Mutations in a minibinder directed at Mobile mystery protein A

A glutamine flanked by nonpolar and aromatic side chains sits midway along the helical binding site on bacterial Mobile mystery protein A. The structures and binding effects described here are computed, not measured.

Target: MNIVKKIAREQYKDLVDSVAKKLRTIQIPKEGWLSTTRNALGLSVAQLAGRMSVTRQDISKIERNELTGSVTLKTMQNIAEAMGCRFVYAIVPRNRVEDLLVERAKIIATRIVETTNKHMALEDQALSDKQISNEINRMQKEILQDIPSDFWNDEV

Starting binder, 88 residues: SNPPLSPADQRRLEELQDEVVYYYAKLTSDKEFSEEELERILAELERLLRDAEELARRTGNEDFKVVVIVFRNLIFNVRSRIAEKRAQ

This is the structural model for those sequences.
Amino acid sequence: MNIVKKIAREQYKDLVDSVAKKLRTIQIPKEGWLSTTRNALGLSVAQLAGRMSVTRQDISKIERNELTGSVTLKTMQNIAEAMGCRFVYAIVPRNRVEDLLVERAKIIATRIVETTNKHMALEDQALSDKQISNEINRMQKEILQDIPSDFWNDEV
Amino acid sequence: SNPPLSPADQRRLEELQDEVVYYYAKLTSDKEFSEEELERILAELERLLRDAEELARRTGNEDFKVVVIVFRNLIFNVRSRIAEKRAQ
Repeated sequence: MNIVKKIAREQYKDLVDSVAKKLRTIQIPKEGWLSTTRNALGLSVAQLAGRMSVTRQDISKIERNELTGSVTLKTMQNIAEAMGCRFVYAIVPRNRVEDLLVERAKIIATRIVETTNKHMALEDQALSDKQISNEINRMQKEILQDIPSDFWNDEV
Repeated sequence: SNPPLSPADQRRLEELQDEVVYYYAKLTSDKEFSEEELERILAELERLLRDAEELARRTGNEDFKVVVIVFRNLIFNVRSRIAEKRAQ
């Protein structure tokens, strides 16, 4: 048994889940964080451009690129520092990491059981709808107890 | 594959794994810790981490590398708790 690997996994889940809890109610302003923060400080586009030794057009472009996701993390860090701020980011699940694993395990279990049942049907051994549902639930639990290395592999 | 360990290194690996289980159970319990208790736990975890890091480096063994990850995450948690207590 690899108890240390299981502990490492739980530590990562707990770290991500704690951040997700702190951020659950955060709303991202329509104009983006760069413009919001700049305005909160009372900095004009021209003043921020001066601090960074770039043009006003460069700042306006960066603020638009935040909205489209075309800005690098390094650029976000640099402009935040120019405003005396710290740039932070996270990737969080909607609820918990475990909810994503449960959903994925159900997809895998369903695929395996339906493939197996199709082969059994060709041999006159098809499962009933109730038996299929029970087998999916059983397999989902089994997968979650010992997640395989190919858990996230695509079947294409 | 995983490089094999000498008998001495295998014994040390098992000792470090026991420490991982001990501190993980201790820190995930319902027990409240004072700042002083957390500082003592932090010092011990830092000592264990240094030992695990040296063994991971010297042996290249993957089991030591996982032990290092767990100790780093325990230390992160303890430092976060200390910071919370100091902010109160």

Binder helix 1 initially meets target I3, V4 and I7. Helix 3 runs from target V4 to L15, hydrogen bonding to that glutamine, Q11, through N73 and the backbone of V70. All mutations are in the binder.

The first variant carries Y24L, and the predicted outcome is a large decline in binding. The helix 1 tyrosine rests against target I7; with leucine, no reliable complex emerges. The smaller side chain probably cannot replace the ring's broad surface.

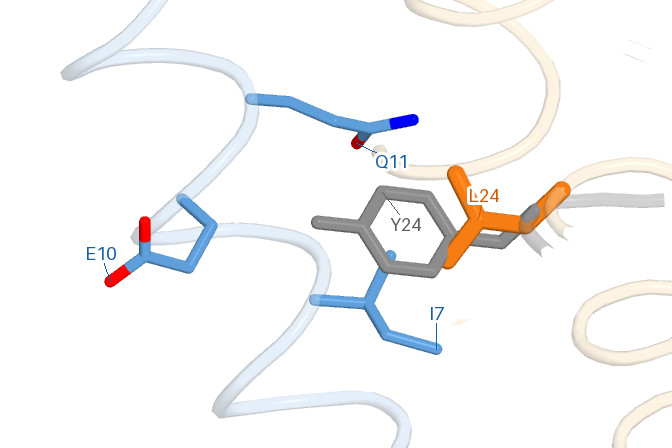
Y24L near target I7, E10 and Q11, with the old side chain gray, the new one orange and target residues blue. These views use one predicted model apiece and draw its polar contacts as dashes; the discussion ignores those that don't recur across predictions.

V67L, I69L, V70F and F76R together render the binder far weaker in prediction. These helix 3 positions span target V4 to L15, and the variant has no dependable placement. Phenylalanine may crowd the space beside target A8 and Q11, but no mutation is isolated.

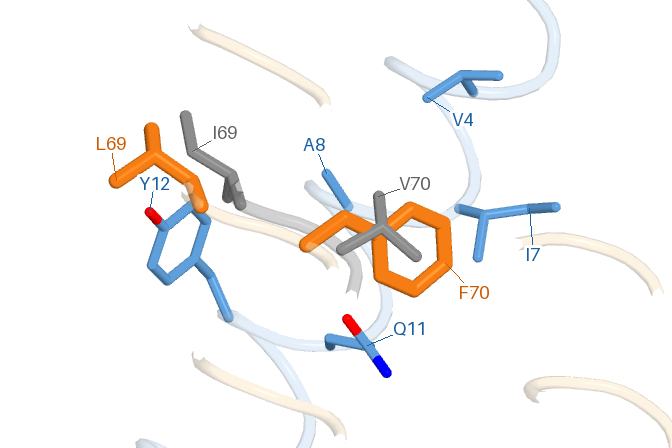
V70F and I69L beside target V4, I7, A8, Q11 and Y12.

V20T, I69M, V70Q and L74E, compared with the starting design, give much weaker predicted binding. The binding geometry is again uncertain. Polar side chains replace valines that touch target V4, I7 and A8, which may cost nonpolar contact.

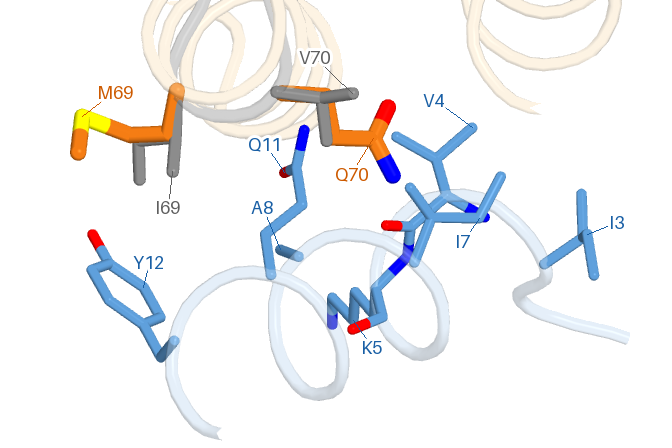
V70Q and I69M, laid onto the earlier design's pose, with target I3, V4, K5, I7, A8, Q11 and Y12.

With V21W, Y24M, L74F and F76Q, the variant is expected to bind far worse. The original residues at 21, 24 and 76 cover target I3, I7 and L15. No trustworthy arrangement shows what their replacements do.

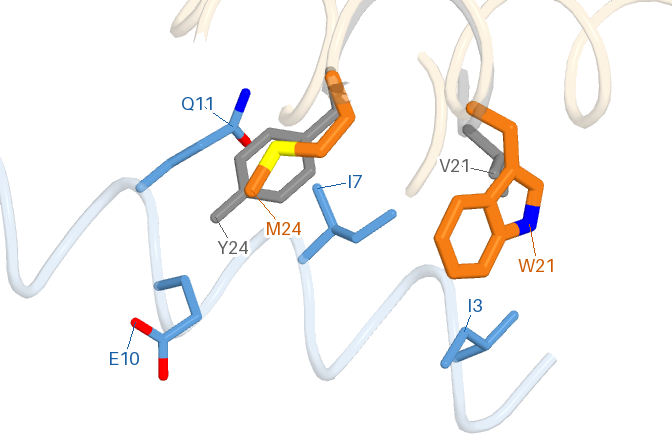
Y24M and V21W near target I3, I7, E10 and Q11.

Introducing Y24R, V66T, I69T and L74W lowers predicted binding. R24 keeps target I7 and forms a salt bridge with E10, W74 reaches I7 and Q11, and both threonines retain their partners. However, binder V20 and V21 lose target V4 and I3, which may outweigh the gains.

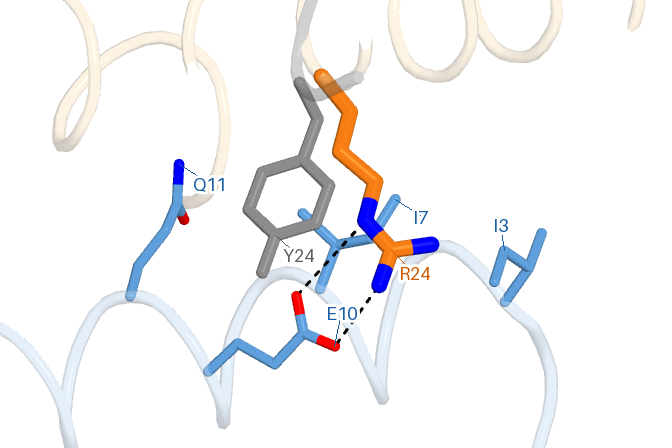
Y24R with target I3, I7, E10 and Q11.

Against the starting design, V66D, V67Y and F76T bind worse in the model. D66 pairs with the charge of target K5 but leaves V4, which Y67 now contacts. T76 loses target L15, and binder Q17, V20 and V21 also disengage. A salt bridge again seems poor compensation for lost nonpolar contact.

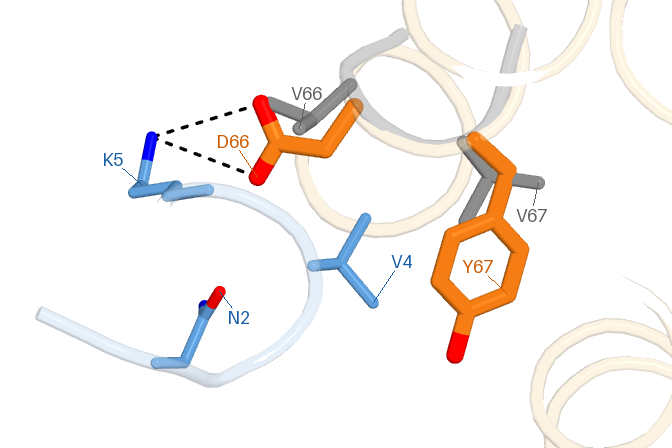
V66D and V67Y beside target N2, V4 and K5.

V20A is introduced in helix 1, and predicted binding improves. Alanine gives up valine's contact with target V4, and binder N73 loses its hydrogen bond to Q11, so the contacts do not explain the gain. This variant becomes the best design so far.

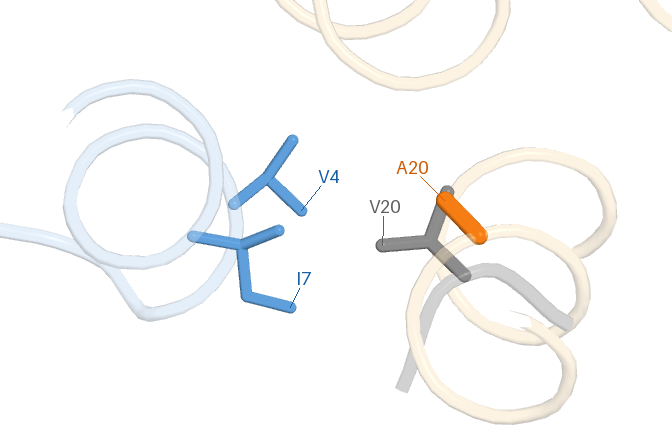
V20A near target V4 and I7.

Q17M, I69A and V70N make the binder much less potent in prediction. M17 adds target M1, and A69 still touches Y12. N70 hydrogen bonds to target Q11 and the backbone of V4 and A8, but loses valine's contact with I7, while binder V21 leaves I3. The extra hydrogen bonds may not repay the cost of burying an amide.

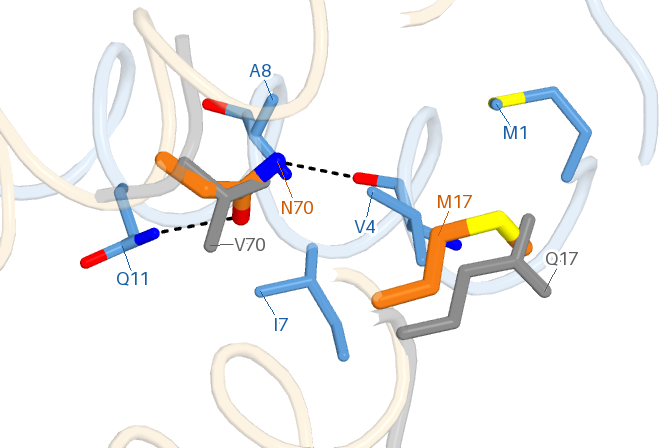
V70N and Q17M with target M1, V4, I7, A8 and Q11.

V21I and the best design so far are about equivalent in predicted binding. The longer helix 1 side chain keeps target I3 and trades I7 for V4, apparently an even exchange. V21 stays.

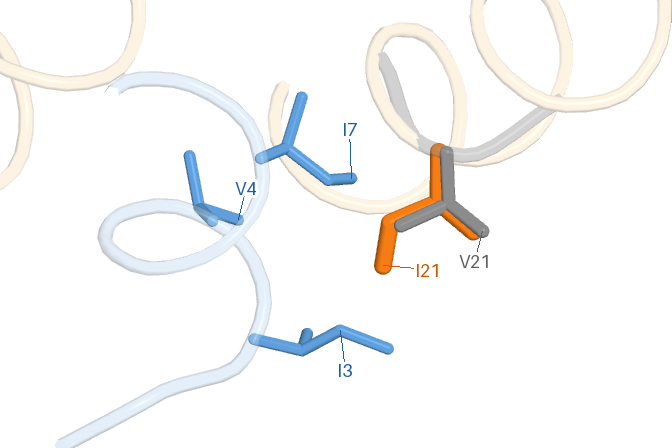
V21I beside target I3, V4 and I7.

The variant with Q17E, E54A and L74S is predicted to bind better. E17 lies against target V4 as glutamine did, and position 54, in helix 2, makes no lasting contact either way. L74 only grazes target Q11, whereas serine hydrogen bonds to it. That bond is a plausible, though not isolated, source of the gain. All three mutations are carried forward.

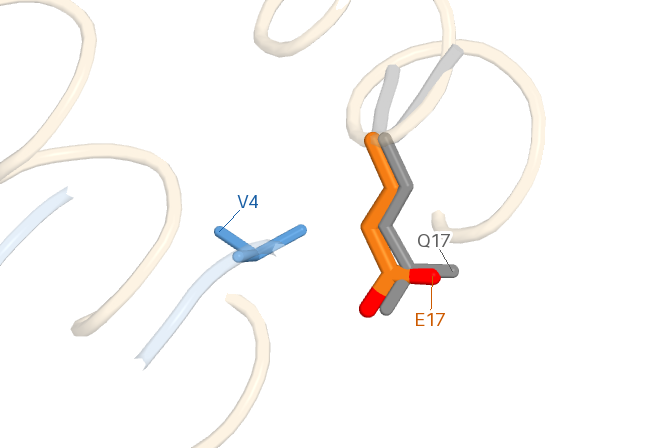
Q17E next to target V4.

Introducing Y24W, V70I and S74N brings a large fall in computed binding. W24 still meets target I7 and Q11, I70 adds contact with Q11, and N74 keeps the hydrogen bond. Binder V21 loses target I3, so the larger side chains may nudge helix 1 out of position.

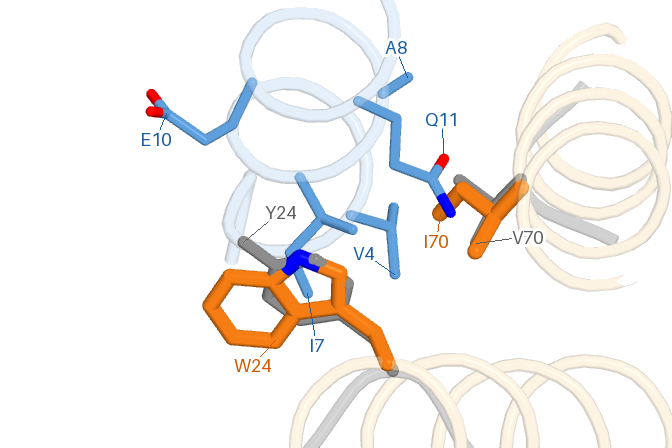
V70I and Y24W with target V4, I7, A8, E10 and Q11.

Relative to the best design so far, I69T, V70I, F76M and E84A are expected to bind worse. T69 and M76 keep target Y12 and L15, while A84 drops a marginal contact with K22. I70 again extends to Q11 as binder V21 leaves I3, hinting that bulk at position 70 disturbs the fit.

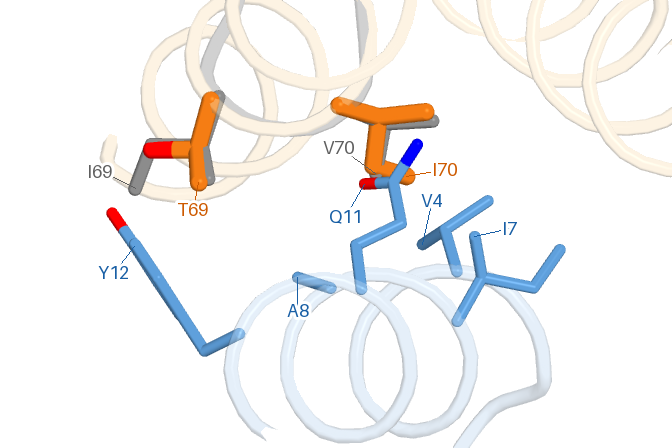
V70I and I69T near target V4, I7, A8, Q11 and Y12.

P4A, T28K and N73L are made together, and predicted binding is essentially unchanged. Binder position 4, in a loop, stays clear of the target. K28 in helix 1 forms a salt bridge with target D14, and L73 adds Y12 to its Q11 contact. These additions bring no evident net benefit, and none is kept.

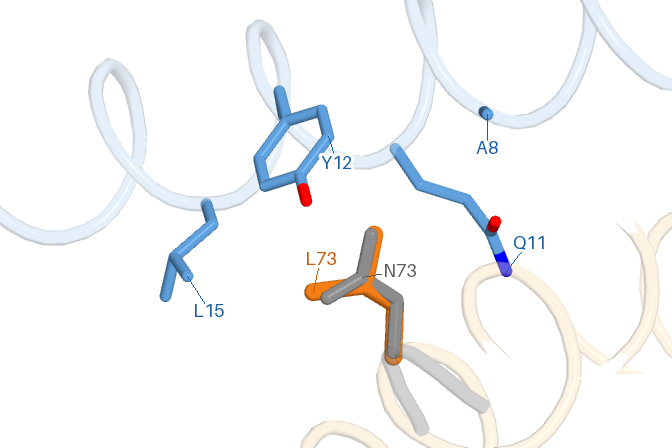
N73L with target A8, Q11, Y12 and L15.

Y24W, D63T and N73I leave the binder far less potent in the model. W24 retains target I7 and Q11, position 63 still only brushes N2, and I73 spreads across Q11, Y12 and L15. The contacts leave the drop unexplained, although Y24W has now accompanied two large declines.

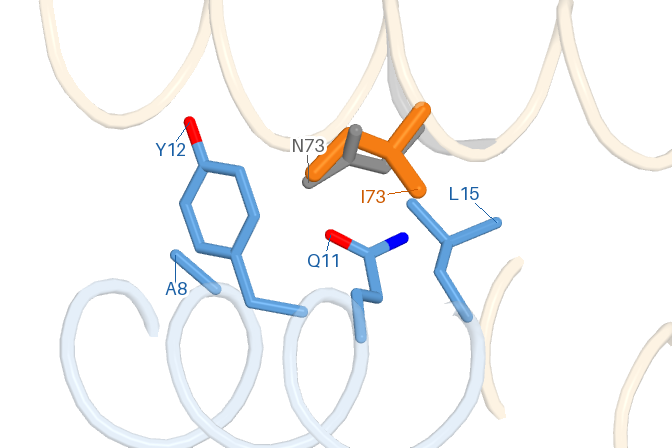
N73I with target A8, Q11, Y12 and L15.

A20V, V70S, N73L and F76I, set against the best design so far, give stronger predicted binding. The restored V20 touches target V4 and I7, which position 70 relinquishes. S70 adds a side-chain hydrogen bond to target Q11 while keeping the backbone one. L73 reaches Y12, and I76 keeps L15. Valine at 20 may complement the smaller serine, which would reconcile this result with V20A, but individual contributions are unresolved. All four are carried forward.

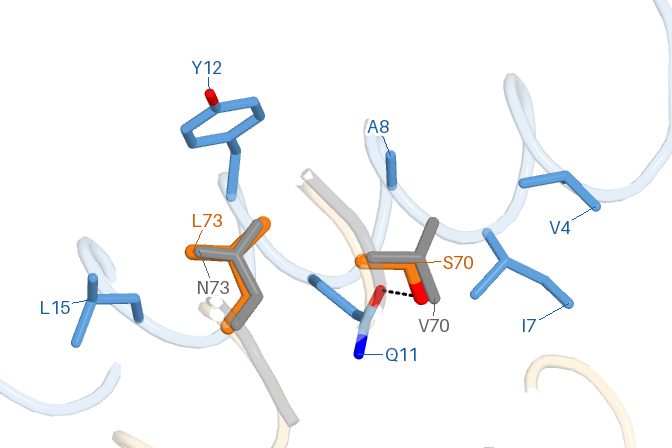
V70S and N73L among target V4, I7, A8, Q11, Y12 and L15.

With E17I, V21Q, Y24M and V66F, the variant is predicted to bind much worse. I17 gains target M1, M24 gains E10, and F66 keeps V4 and K5. Polar Q21, however, scarcely reaches target I3 and I7, and binder V20 loses V4, suggesting a loosened nonpolar patch.

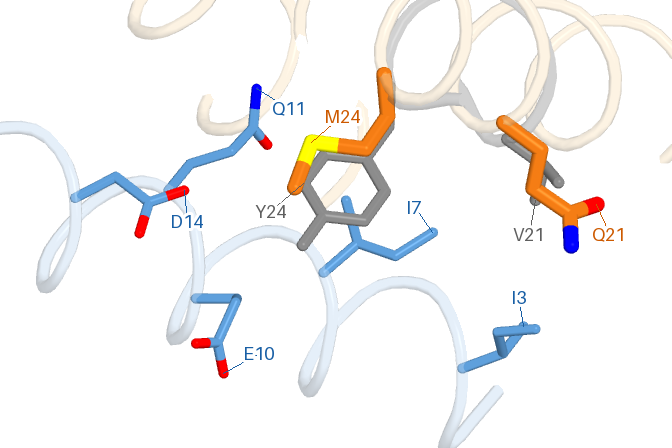
Y24M and V21Q near target I3, I7, E10, Q11 and D14.

The best design overall carries Q17E, E54A, V70S, N73L, L74S and F76I. It is predicted to bind far better than the starting design, with a confidently modelled interface.

Final binder: SNPPLSPADQRRLEELEDEVVYYYAKLTSDKEFSEEELERILAELERLLRDAEALARRTGNEDFKVVVISFRLSIINVRSRIAEKRAQ

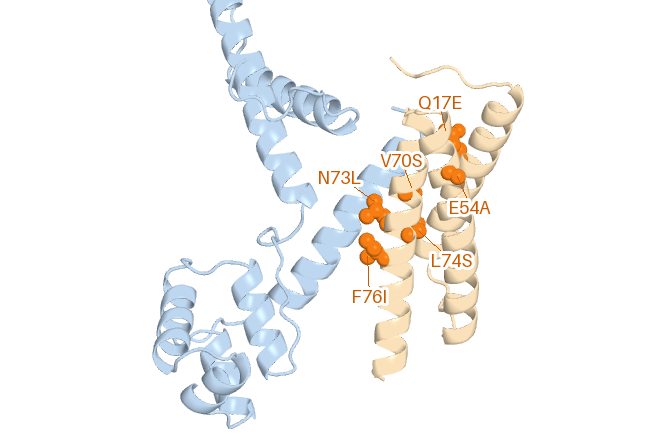
The final complex, with the target pale blue, the binder pale orange and side chains that differ from the start as orange spheres.

The predictions favor a binder that offers small hydroxyl groups to target Q11, from S70 and S74, and nonpolar surface on either side. Binder Y24 covers target I7 and Q11; every variant replacing it fares worse, though only leucine is tested alone. Valine or isoleucine at 21 suits target I3, and V20, V66 and E17 surround V4, with alanine at 20 preferred in an earlier background. Binder I69, L73 and I76 supply aliphatic contact to target Y12 and L15, while E84 pairs with K22 at the edge.

The predictions disfavor side chains larger than valine at 70, and changes that pull helix 1 away from target I3 and V4. New salt bridges to target K5, E10 or D14 come with no net gain. Because most mutations are tested in groups, these preferences apply more firmly to combinations than to single residues.